# Tuning a minibinder against a Phaeobacter protein

The target is the hybrid cluster protein-associated redox disulfide domain protein from Phaeobacter, or possibly one domain of it.

Target sequence: MPPPKLDDPDLPLDILMTTWPETVRVFMDHDMLCVGCMVSPFHSVSEACAEYHLDEEVFRAALADAVELARQNRG

Starting minibinder: SPMSPERFRSYKRFLKIIFRYMKEEADDDGDAIEYVIQLLEENEDSDDDYEVVRKAHEVIQKYMKKRRKKQ

Folding the sequences together gives this model.
Amino acid sequence: MPPPKLDDPDLPLDILMTTWPETVRVFMDHDMLCVGCMVSPFHSVSEACAEYHLDEEVFRAALADAVELARQNRG
Amino acid sequence: SPMSPERFRSYKRFLKIIFRYMKEEADDDGDAIEYVIQLLEENEDSDDDYEVVRKAHEVIQKYMKKRRKKQ
């Protein structure tokens, strides 16, 4: 199976978070992983941003920053 | 809650992803986090173990409250 791409517009969130566990922090920082308001694991980033009224480009930048920081810290 | 068995199992796998991340982020005692991971792994194939999910939600709620205070 080819590796997923972080910017894939159709990537389900459970696959995104499995592939890049460091992105879970971004969802936590936006209160998307709380009881009663848990984001759907089957949604895309676009669908989640629409549901939570977030700017998608800003959110995707935060995801990319988390992935790049983790890459740098791994050496 | 009458969730399909497949969606219920998928939701538990999603919770496990979150808990594995929480274990890595936590600096303190991760015993409650590890306990939920163990419960999720032991009950991965169960179609109706809502008590595990309820416990997971309890731990998430406490963790998120502590996390907000650290900001």
């Amino acid at each position: 199976m080819p590796p997923p791409k972080l910017d894939d517009p159709d990537l389900p969130l459970d696959i995104l978070m499995t592939t890049w566990p460091e992105t879970v922090r971004v969802f936590m920082d936006h209160d998307m992983l709380c009881v009663g308001c848990m984001v759907s694991p089957f949604h895309s980033v676009s669908e989640a941003c629409a549901e939570y009224h977030l700017d998608e480009e800003v959110f995707r930048a935060a995801l990319a920053d988390a992935v790049e920081l983790a890459r740098q810290n791994r050496g | 809650s009458p969730m399909s068995p497949e969606r219920f199992r998928s939701y538990k796998r999603f919770l496990k992803i979150i808990f594995r991340y929480m274990k890595e982020e936590a600096d303190d005692d991760g015993d409650a986090i590890e306990y939920v991971i163990q419960l999720l792994e032991e009950n991965e194939d169960s179609d109706d173990d809502y008590e595990v999910v309820r416990k997971a939600h309890e731990v998430i709620q406490k963790y998120m409250k502590k996390r907000r205070k650290k900001q």

All structures and binding outcomes here are computed predictions, untested by experiment.

## 1. Q61→L

Q61, on the binder's helix 3, only grazes target V35. Following Q61→L, how does binding compare with that of the starting design?

Result: The mutant is predicted to bind worse, so the starting design remains the current lead. Leucine does rest against V35, but this hydrophobic contact may not repay the loss of an amide that can form hydrogen bonds.

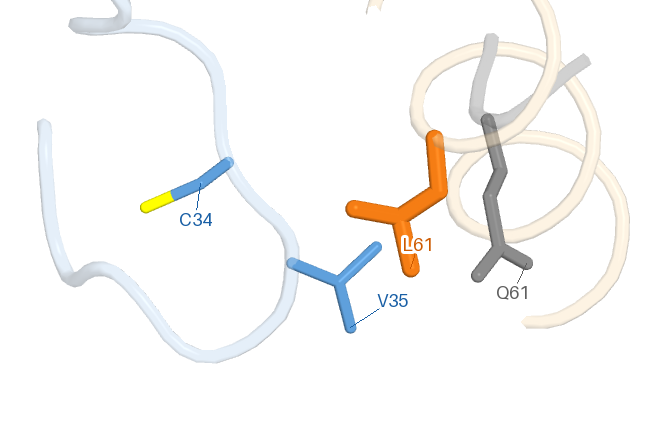
Q61→L near target C34 and V35, with the old side chain in gray, the new one in orange and target residues in blue. Dashes in these pictures mark polar contacts in a single prediction; only those that persist from model to model count as bonds in the text.

## 2. M64→W

Binder M64, also on helix 3, lies against target M28. In which direction does M64→W shift affinity?

Result: Sharply downward, by prediction. The mutant has no reliably modelled position on the target, so its contacts are unknown. A rigid indole may be too bulky for a space that suits flexible methionine.

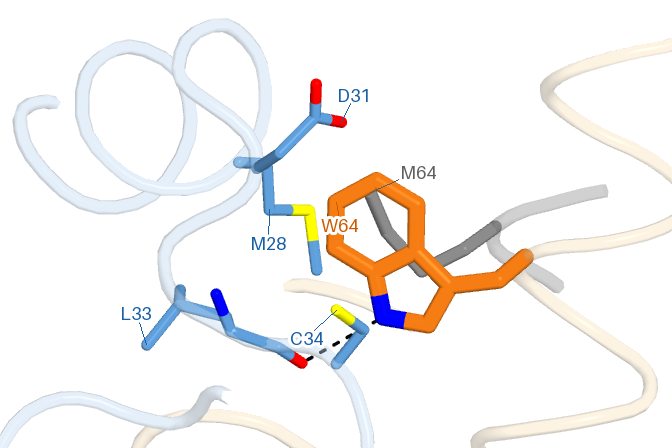
M64→W beside target M28, D31, L33 and C34.

## 3. Y11→W

On the binder's helix 1, Y11 just brushes target M38. Does the Y11→W mutant bind less or more avidly than the current lead?

Result: About equally avidly in the prediction, and the change is not kept. Tryptophan covers target M38, S40, P41 and F42, while binder F14 gains target L13, V39 and S40. The added contacts do not explain the level outcome.

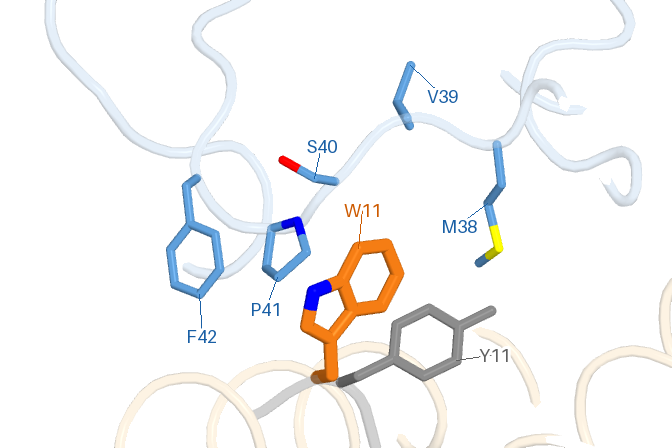
Y11→W alongside the target stretch from M38 to F42.

## 4. L15→I

Binder L15, on helix 1, makes only glancing contact with target M38. Could L15→I cost the binder some of its grip?

Result: Yes, the predicted grip loosens. Isoleucine keeps no lasting contact with the target. So faint a loss explains little, though branching next to the backbone may suit this helical position less well.

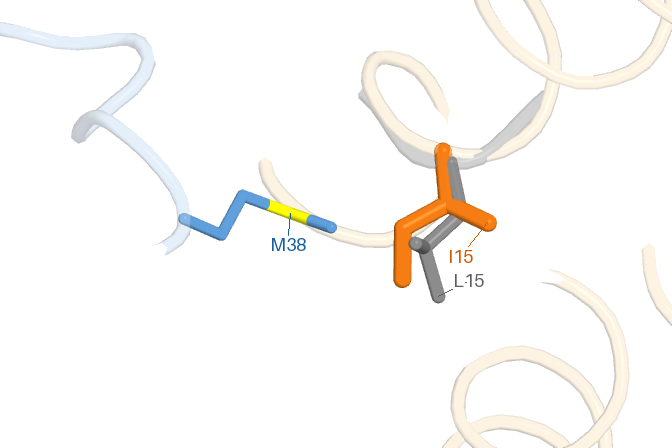
L15→I near target M38.

## 5. S10→L/Y11→F

In the binder's helix 1, S10 sits against target F42, and Y11 skims target M38. Would S10→L/Y11→F be a step backward?

Result: Yes, predicted binding worsens greatly. L10 still meets F42, F11 lies on target M38 and P41, and binder L15 settles against M38. These contacts do not account for the drop, and neither change can be blamed alone.

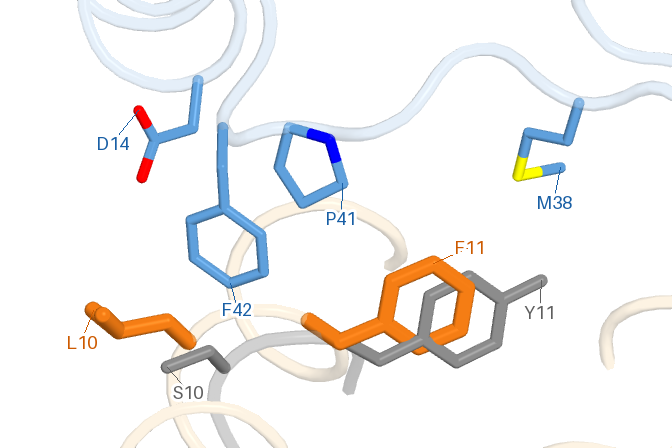
S10→L/Y11→F with target D14, M38, P41 and F42.

## 6. Y63→L/R68→K

On the binder's helix 3, Y63 leans on target M28, and R68 forms a salt bridge with target D31. Is Y63→L/R68→K favourable for binding?

Result: No, it is predicted to be highly unfavourable, and no dependable bound arrangement emerges. Leucine lacks tyrosine's broad ring, while lysine keeps the charge but loses arginine's forked hydrogen-bonding group. Either loss, or both, could matter.

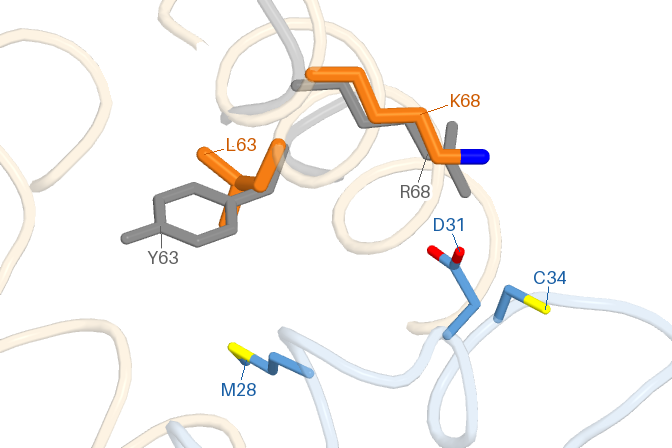
Y63→L/R68→K laid onto the earlier design's pose, near target M28, D31 and C34.

## 7. M64→N

Binder M64 makes a methionine-to-methionine contact with target M28. After M64→N, how does binding compare with the current lead's?

Result: The mutant is predicted to bind far worse, and its placement on the target is uncertain. Asparagine is probably too short and polar to cover M28. Together with the tryptophan mutant, this suggests that both shape and hydrophobicity count here.

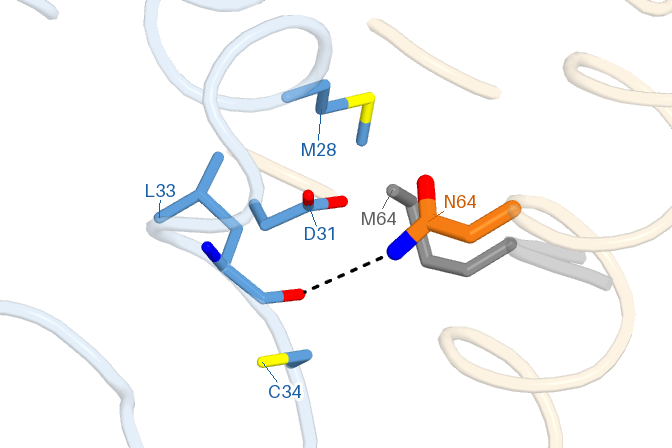
M64→N beside target M28, D31, L33 and C34.

## 8. S10→D/Q71→H

Binder S10 touches target F42, while Q71, at the binder's tail, barely reaches target D29. Which way does S10→D/Q71→H move affinity?

Result: Downward; computed affinity drops. D10 keeps the F42 contact, and H71 finds no stable partner. A carboxylate may be poorly suited to that aromatic neighbour, although the two changes are not tested separately.

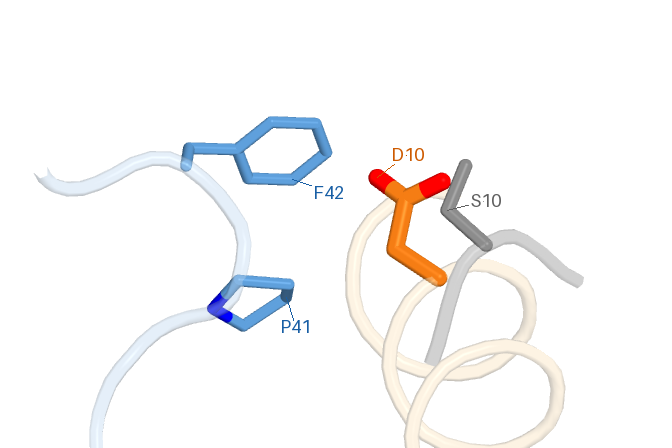
S10→D near target P41 and F42.

## 9. Y21→V

Binder Y21, on helix 1, spreads across V24, R25 and M28 of a target helix. Does the Y21→V mutant bind less or more avidly?

Result: More avidly, by prediction, and it becomes the current lead. Valine keeps V24 and R25 but leaves M28, as does binder M22. Elsewhere, binder M3 meets target F42, binder R7 forms a salt bridge with target D14, and binder I17 reaches target P21. The smaller side chain probably lets helix 1 seat better along its length.

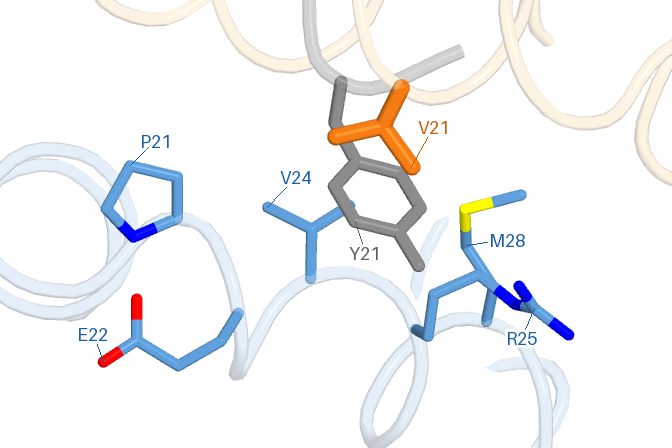
Y21→V facing target P21, V24, R25 and M28.

## 10. F14→M/V59→A

Binder F14, on helix 1, presses on target D14 and M17, whereas V59, on helix 3, has no regular target partner. Could F14→M/V59→A weaken the binder's grip?

Result: No, the modelled grip tightens, and both changes join Y21→V in the current lead. M14 keeps the same partners, binder S10 gains a hydrogen bond to target D14, and binder I18 reaches target M17, though binder V21 leaves target R25. Flexible methionine may let its neighbours approach, but helix-friendly alanine could also contribute.

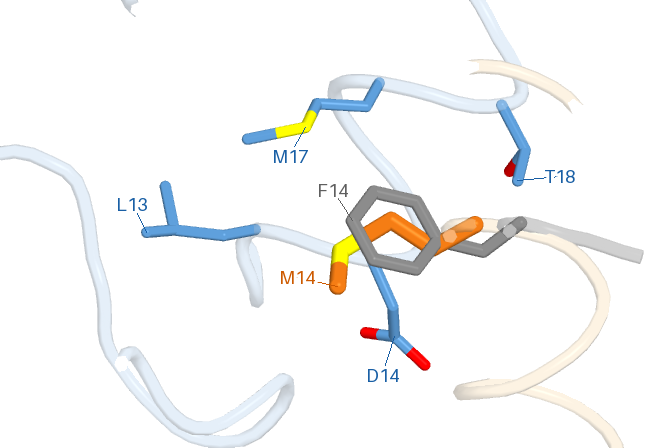
F14→M among target L13, D14, M17 and T18.

## 11. R7→Q

Early in helix 1, binder R7 pairs with target D14, hydrogen-bonds to the backbone of target P41 and rests on target F42. Would R7→Q set the binder back?

Result: No, the prediction is more like standing still, and R7 stays. Glutamine retains only F42. Binder M14 gains target P41, while binder Y63 loses target M28. The salt bridge here appears to be dispensable.

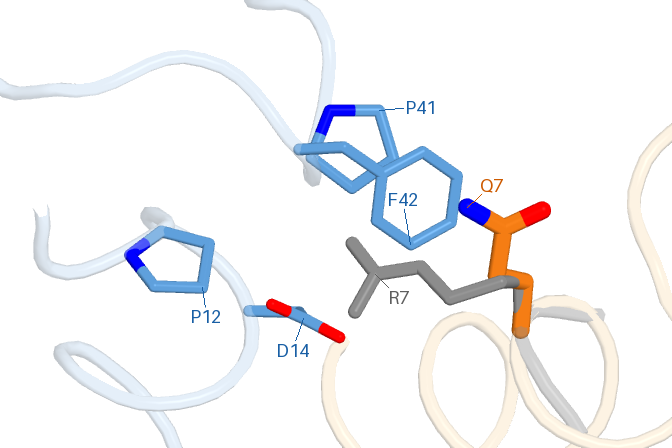
R7→Q near target P12, D14, P41 and F42.

## 12. E25→K/R67→L

Binder E25, on helix 1, forms a salt bridge with target R25. Binder R67, on helix 3, sits near that same positive charge, bridges to target D29, and both touches target M28 and hydrogen-bonds to its backbone. Is E25→K/R67→L a favourable pair of changes?

Result: No, it is computed to be very unfavourable. K25 has no steady hold on the target, and L67 only grazes R25. The binder shifts, gaining contacts around target L13, D14 and M17 while losing others at P21 and F42. Removing both salt bridges is a plausible cause, with each change's share unknown.

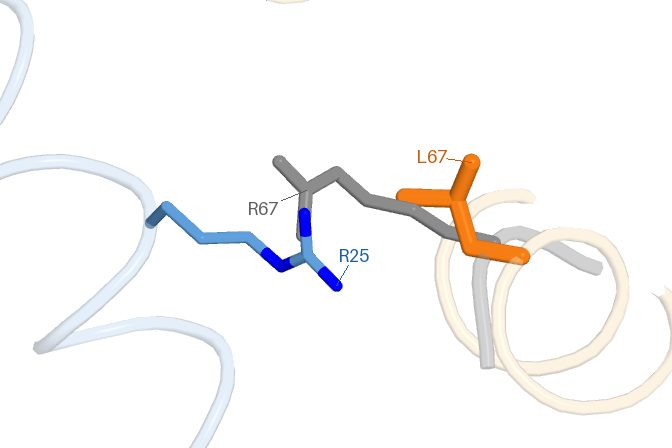
R67→L near target R25, with the old binder laid onto the new pose.

## 13. R67→F

Binder R67 holds target M28 and D29 despite the like charge of target R25 nearby. With R67→F alone, how does binding compare with the current lead's?

Result: Predicted binding is far worse. Phenylalanine lies against R25 and M28, and binder Y63 loses M28. The ring removes the charge repulsion but can make neither the salt bridge nor the backbone hydrogen bond, which seem to be worth more.

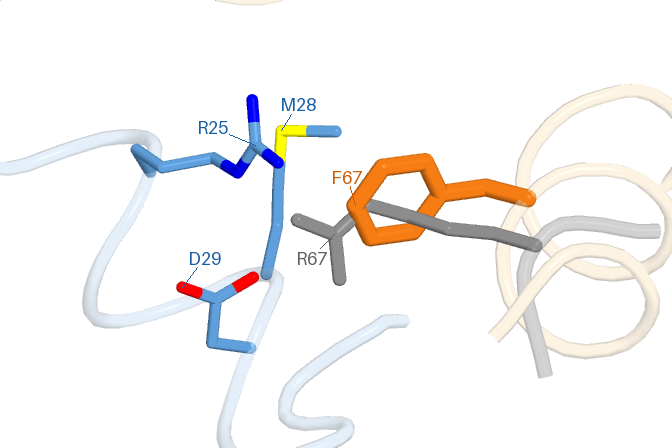
R67→F beside target R25, M28 and D29.

## 14. V21→L

Binder V21 now rests on target V24 alone. In which direction does V21→L push affinity?

Result: Downward; affinity is expected to fall. Leucine reaches target V24, R25 and M28, like the original tyrosine, but binder I18 loses target M17 and binder R68 loses its salt bridge to target D31. A larger residue here may prop the two surfaces apart.

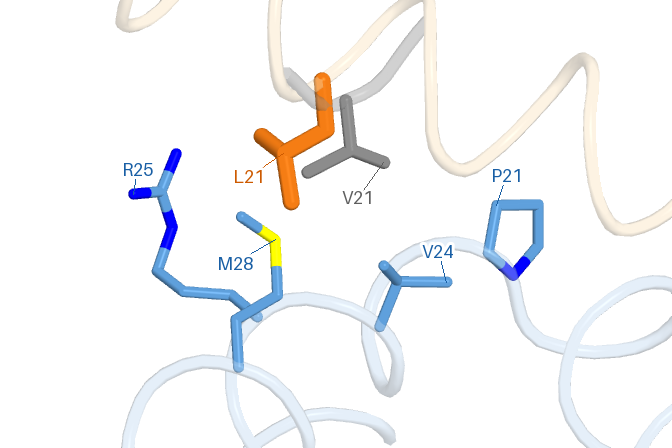
V21→L facing target P21, V24, R25 and M28.

## 15. S10→T/Y11→L

In the current lead, S10 hydrogen-bonds to target D14, and Y11 lies on target P41. Does the S10→T/Y11→L mutant bind less or more avidly?

Result: Less avidly, as modelled. T10 touches target D14, P41 and F42 without that hydrogen bond, and L11 keeps P41. Binder M14 gains target L13, V39 and P41, but binder I17 loses target P21 and binder R67 its bond to the target M28 backbone. Trading hydrogen bonds for packing may be the cost, though neither change is isolated.

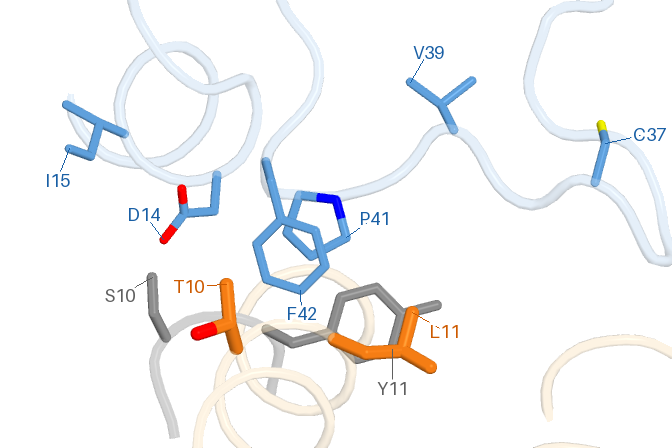
S10→T/Y11→L with target D14, V39, P41 and F42.

## 16. I17→T

Binder I17, midway along helix 1, contacts target T18 and P21. Could I17→T cost the binder some grip?

Result: No, the predicted grip tightens, and this mutant becomes the current lead. Threonine keeps both partners, and binder V21 now also meets target P21. A smaller, partly polar side chain may suit the surface by T18 and allow a closer approach.

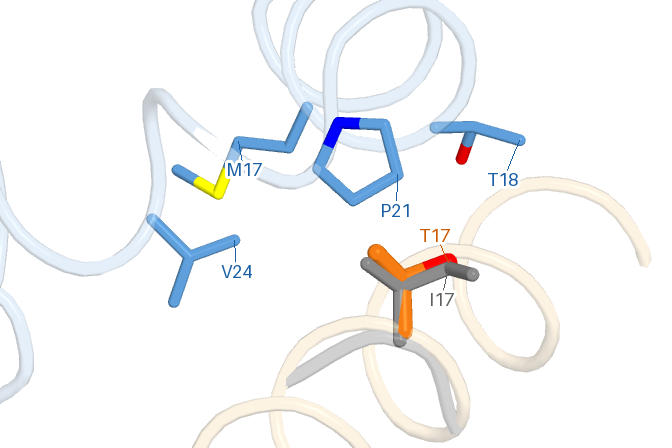
I17→T among target M17, T18, P21 and V24.

## 17. R67→F

In the new lead, R67 still lies near target R25, bridges to target D29 and bonds to the target M28 backbone. Would R67→F be a step backward in this setting?

Result: Yes, computed binding worsens. F67 makes only a backbone hydrogen bond with R25. Binder M64 gains target L33 and binder K69 gains target D29, but binder I60 leaves L33 and binder R7 loses its bond to target P41. Arginine's polar contacts again look hard to replace.

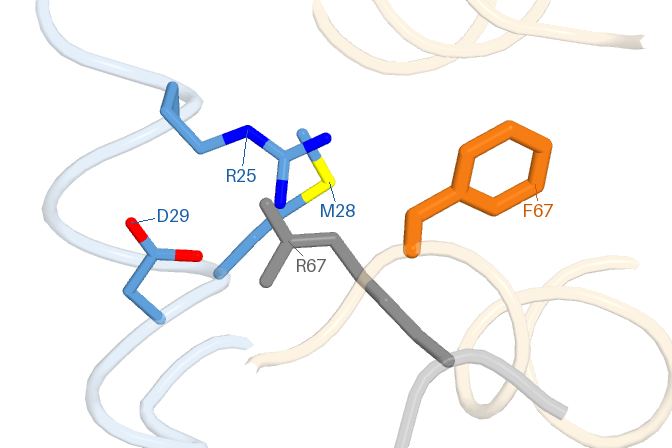
R67→F with target R25, M28 and D29.

## 18. T17→L

Binder T17 sits against target T18 and P21. Is T17→L a favourable change?

Result: No, the prediction is unfavourable. Leucine keeps P21 but trades T18 for target M17 and V24. Binder E24 gains a salt bridge with target R25, yet binder I18 loses target V24 and binder V21 loses target P21. The longer side chain probably crowds out its neighbours.

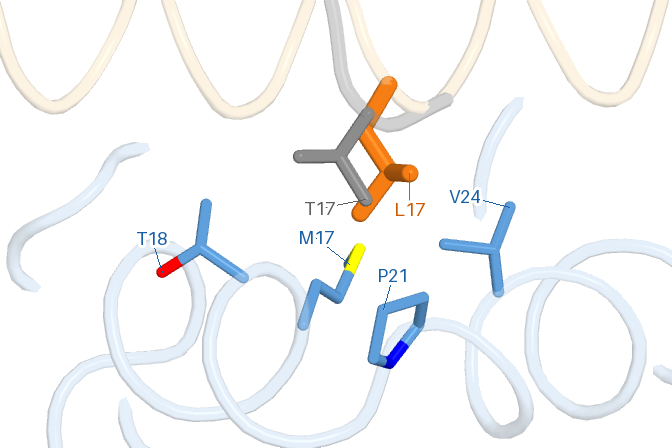
T17→L among target M17, T18, P21 and V24.

## 19. H57→L

Binder H57, on helix 3, lightly brushes target V35 and M38. Following H57→L, how does binding compare with the current lead's?

Result: The mutant is predicted to bind comparably, and H57 stays. Leucine only skims M38, suggesting that this position at the rim contributes little either way.

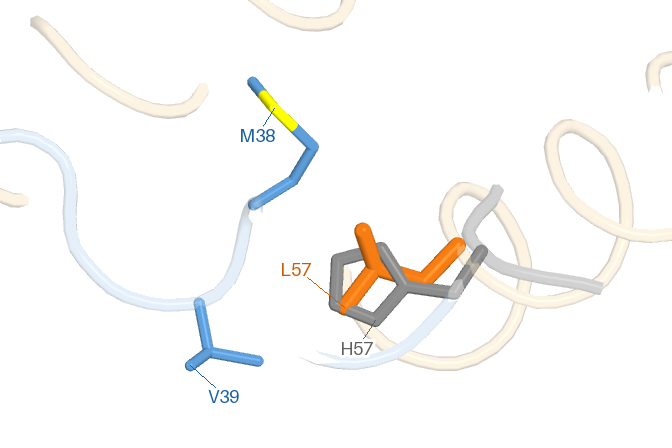
H57→L near target M38 and V39.

## What this target wants from a binder

The best design comes from mutant 16 and carries F14→M/I17→T/Y21→V/V59→A. It is predicted to bind far better than the starting design, with a confidently modelled interface.

Final sequence: SPMSPERFRSYKRMLKTIFRVMKEEADDDGDAIEYVIQLLEENEDSDDDYEVVRKAHEAIQKYMKKRRKKQ

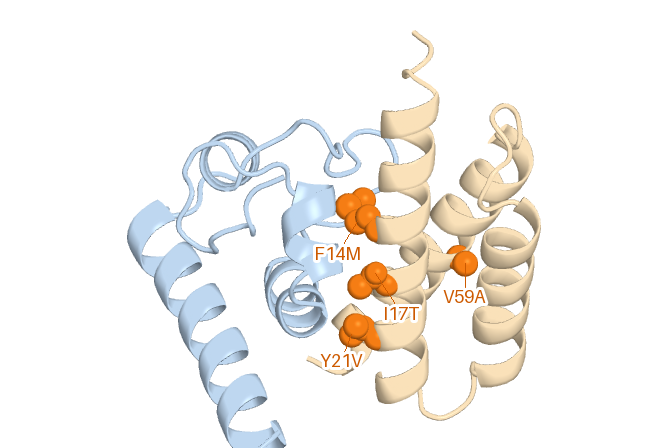
The whole final complex, with the target in pale blue, the binder in pale orange and side chains that differ from the start as orange spheres.

Along the binder's helix 1, the predictions favour modest side chains that seem to let the whole helix settle. Compact T17 and V21 cover target T18, P21 and V24. Flexible M14, introduced together with A59, lies on target D14 and M17, and hydrophobic I18 meets target M17, V24 and L33. Polar contacts flank this patch: binder S10 and R7 engage target D14, although glutamine does about as well at position 7, and binder E25 pairs with target R25.

On helix 3, they favour methionine at 64 against target M28 and arginine at 67 for target D29 and the M28 backbone. Glutamine suits position 61, where it finally hydrogen-bonds to the backbone of target L33 and V35. Binder I60 on target L33 and binder R68 on target D31 complete this side.

The predictions argue against larger residues at binder positions 17 and 21, a bulky or short polar residue at 64, and hydrophobic replacements at 61 and 67. Every mutant that replaces S10 also fares worse, though always with a second change. Extra contact at one position is a poor guide, so judge each change by what its neighbours gain or lose as well.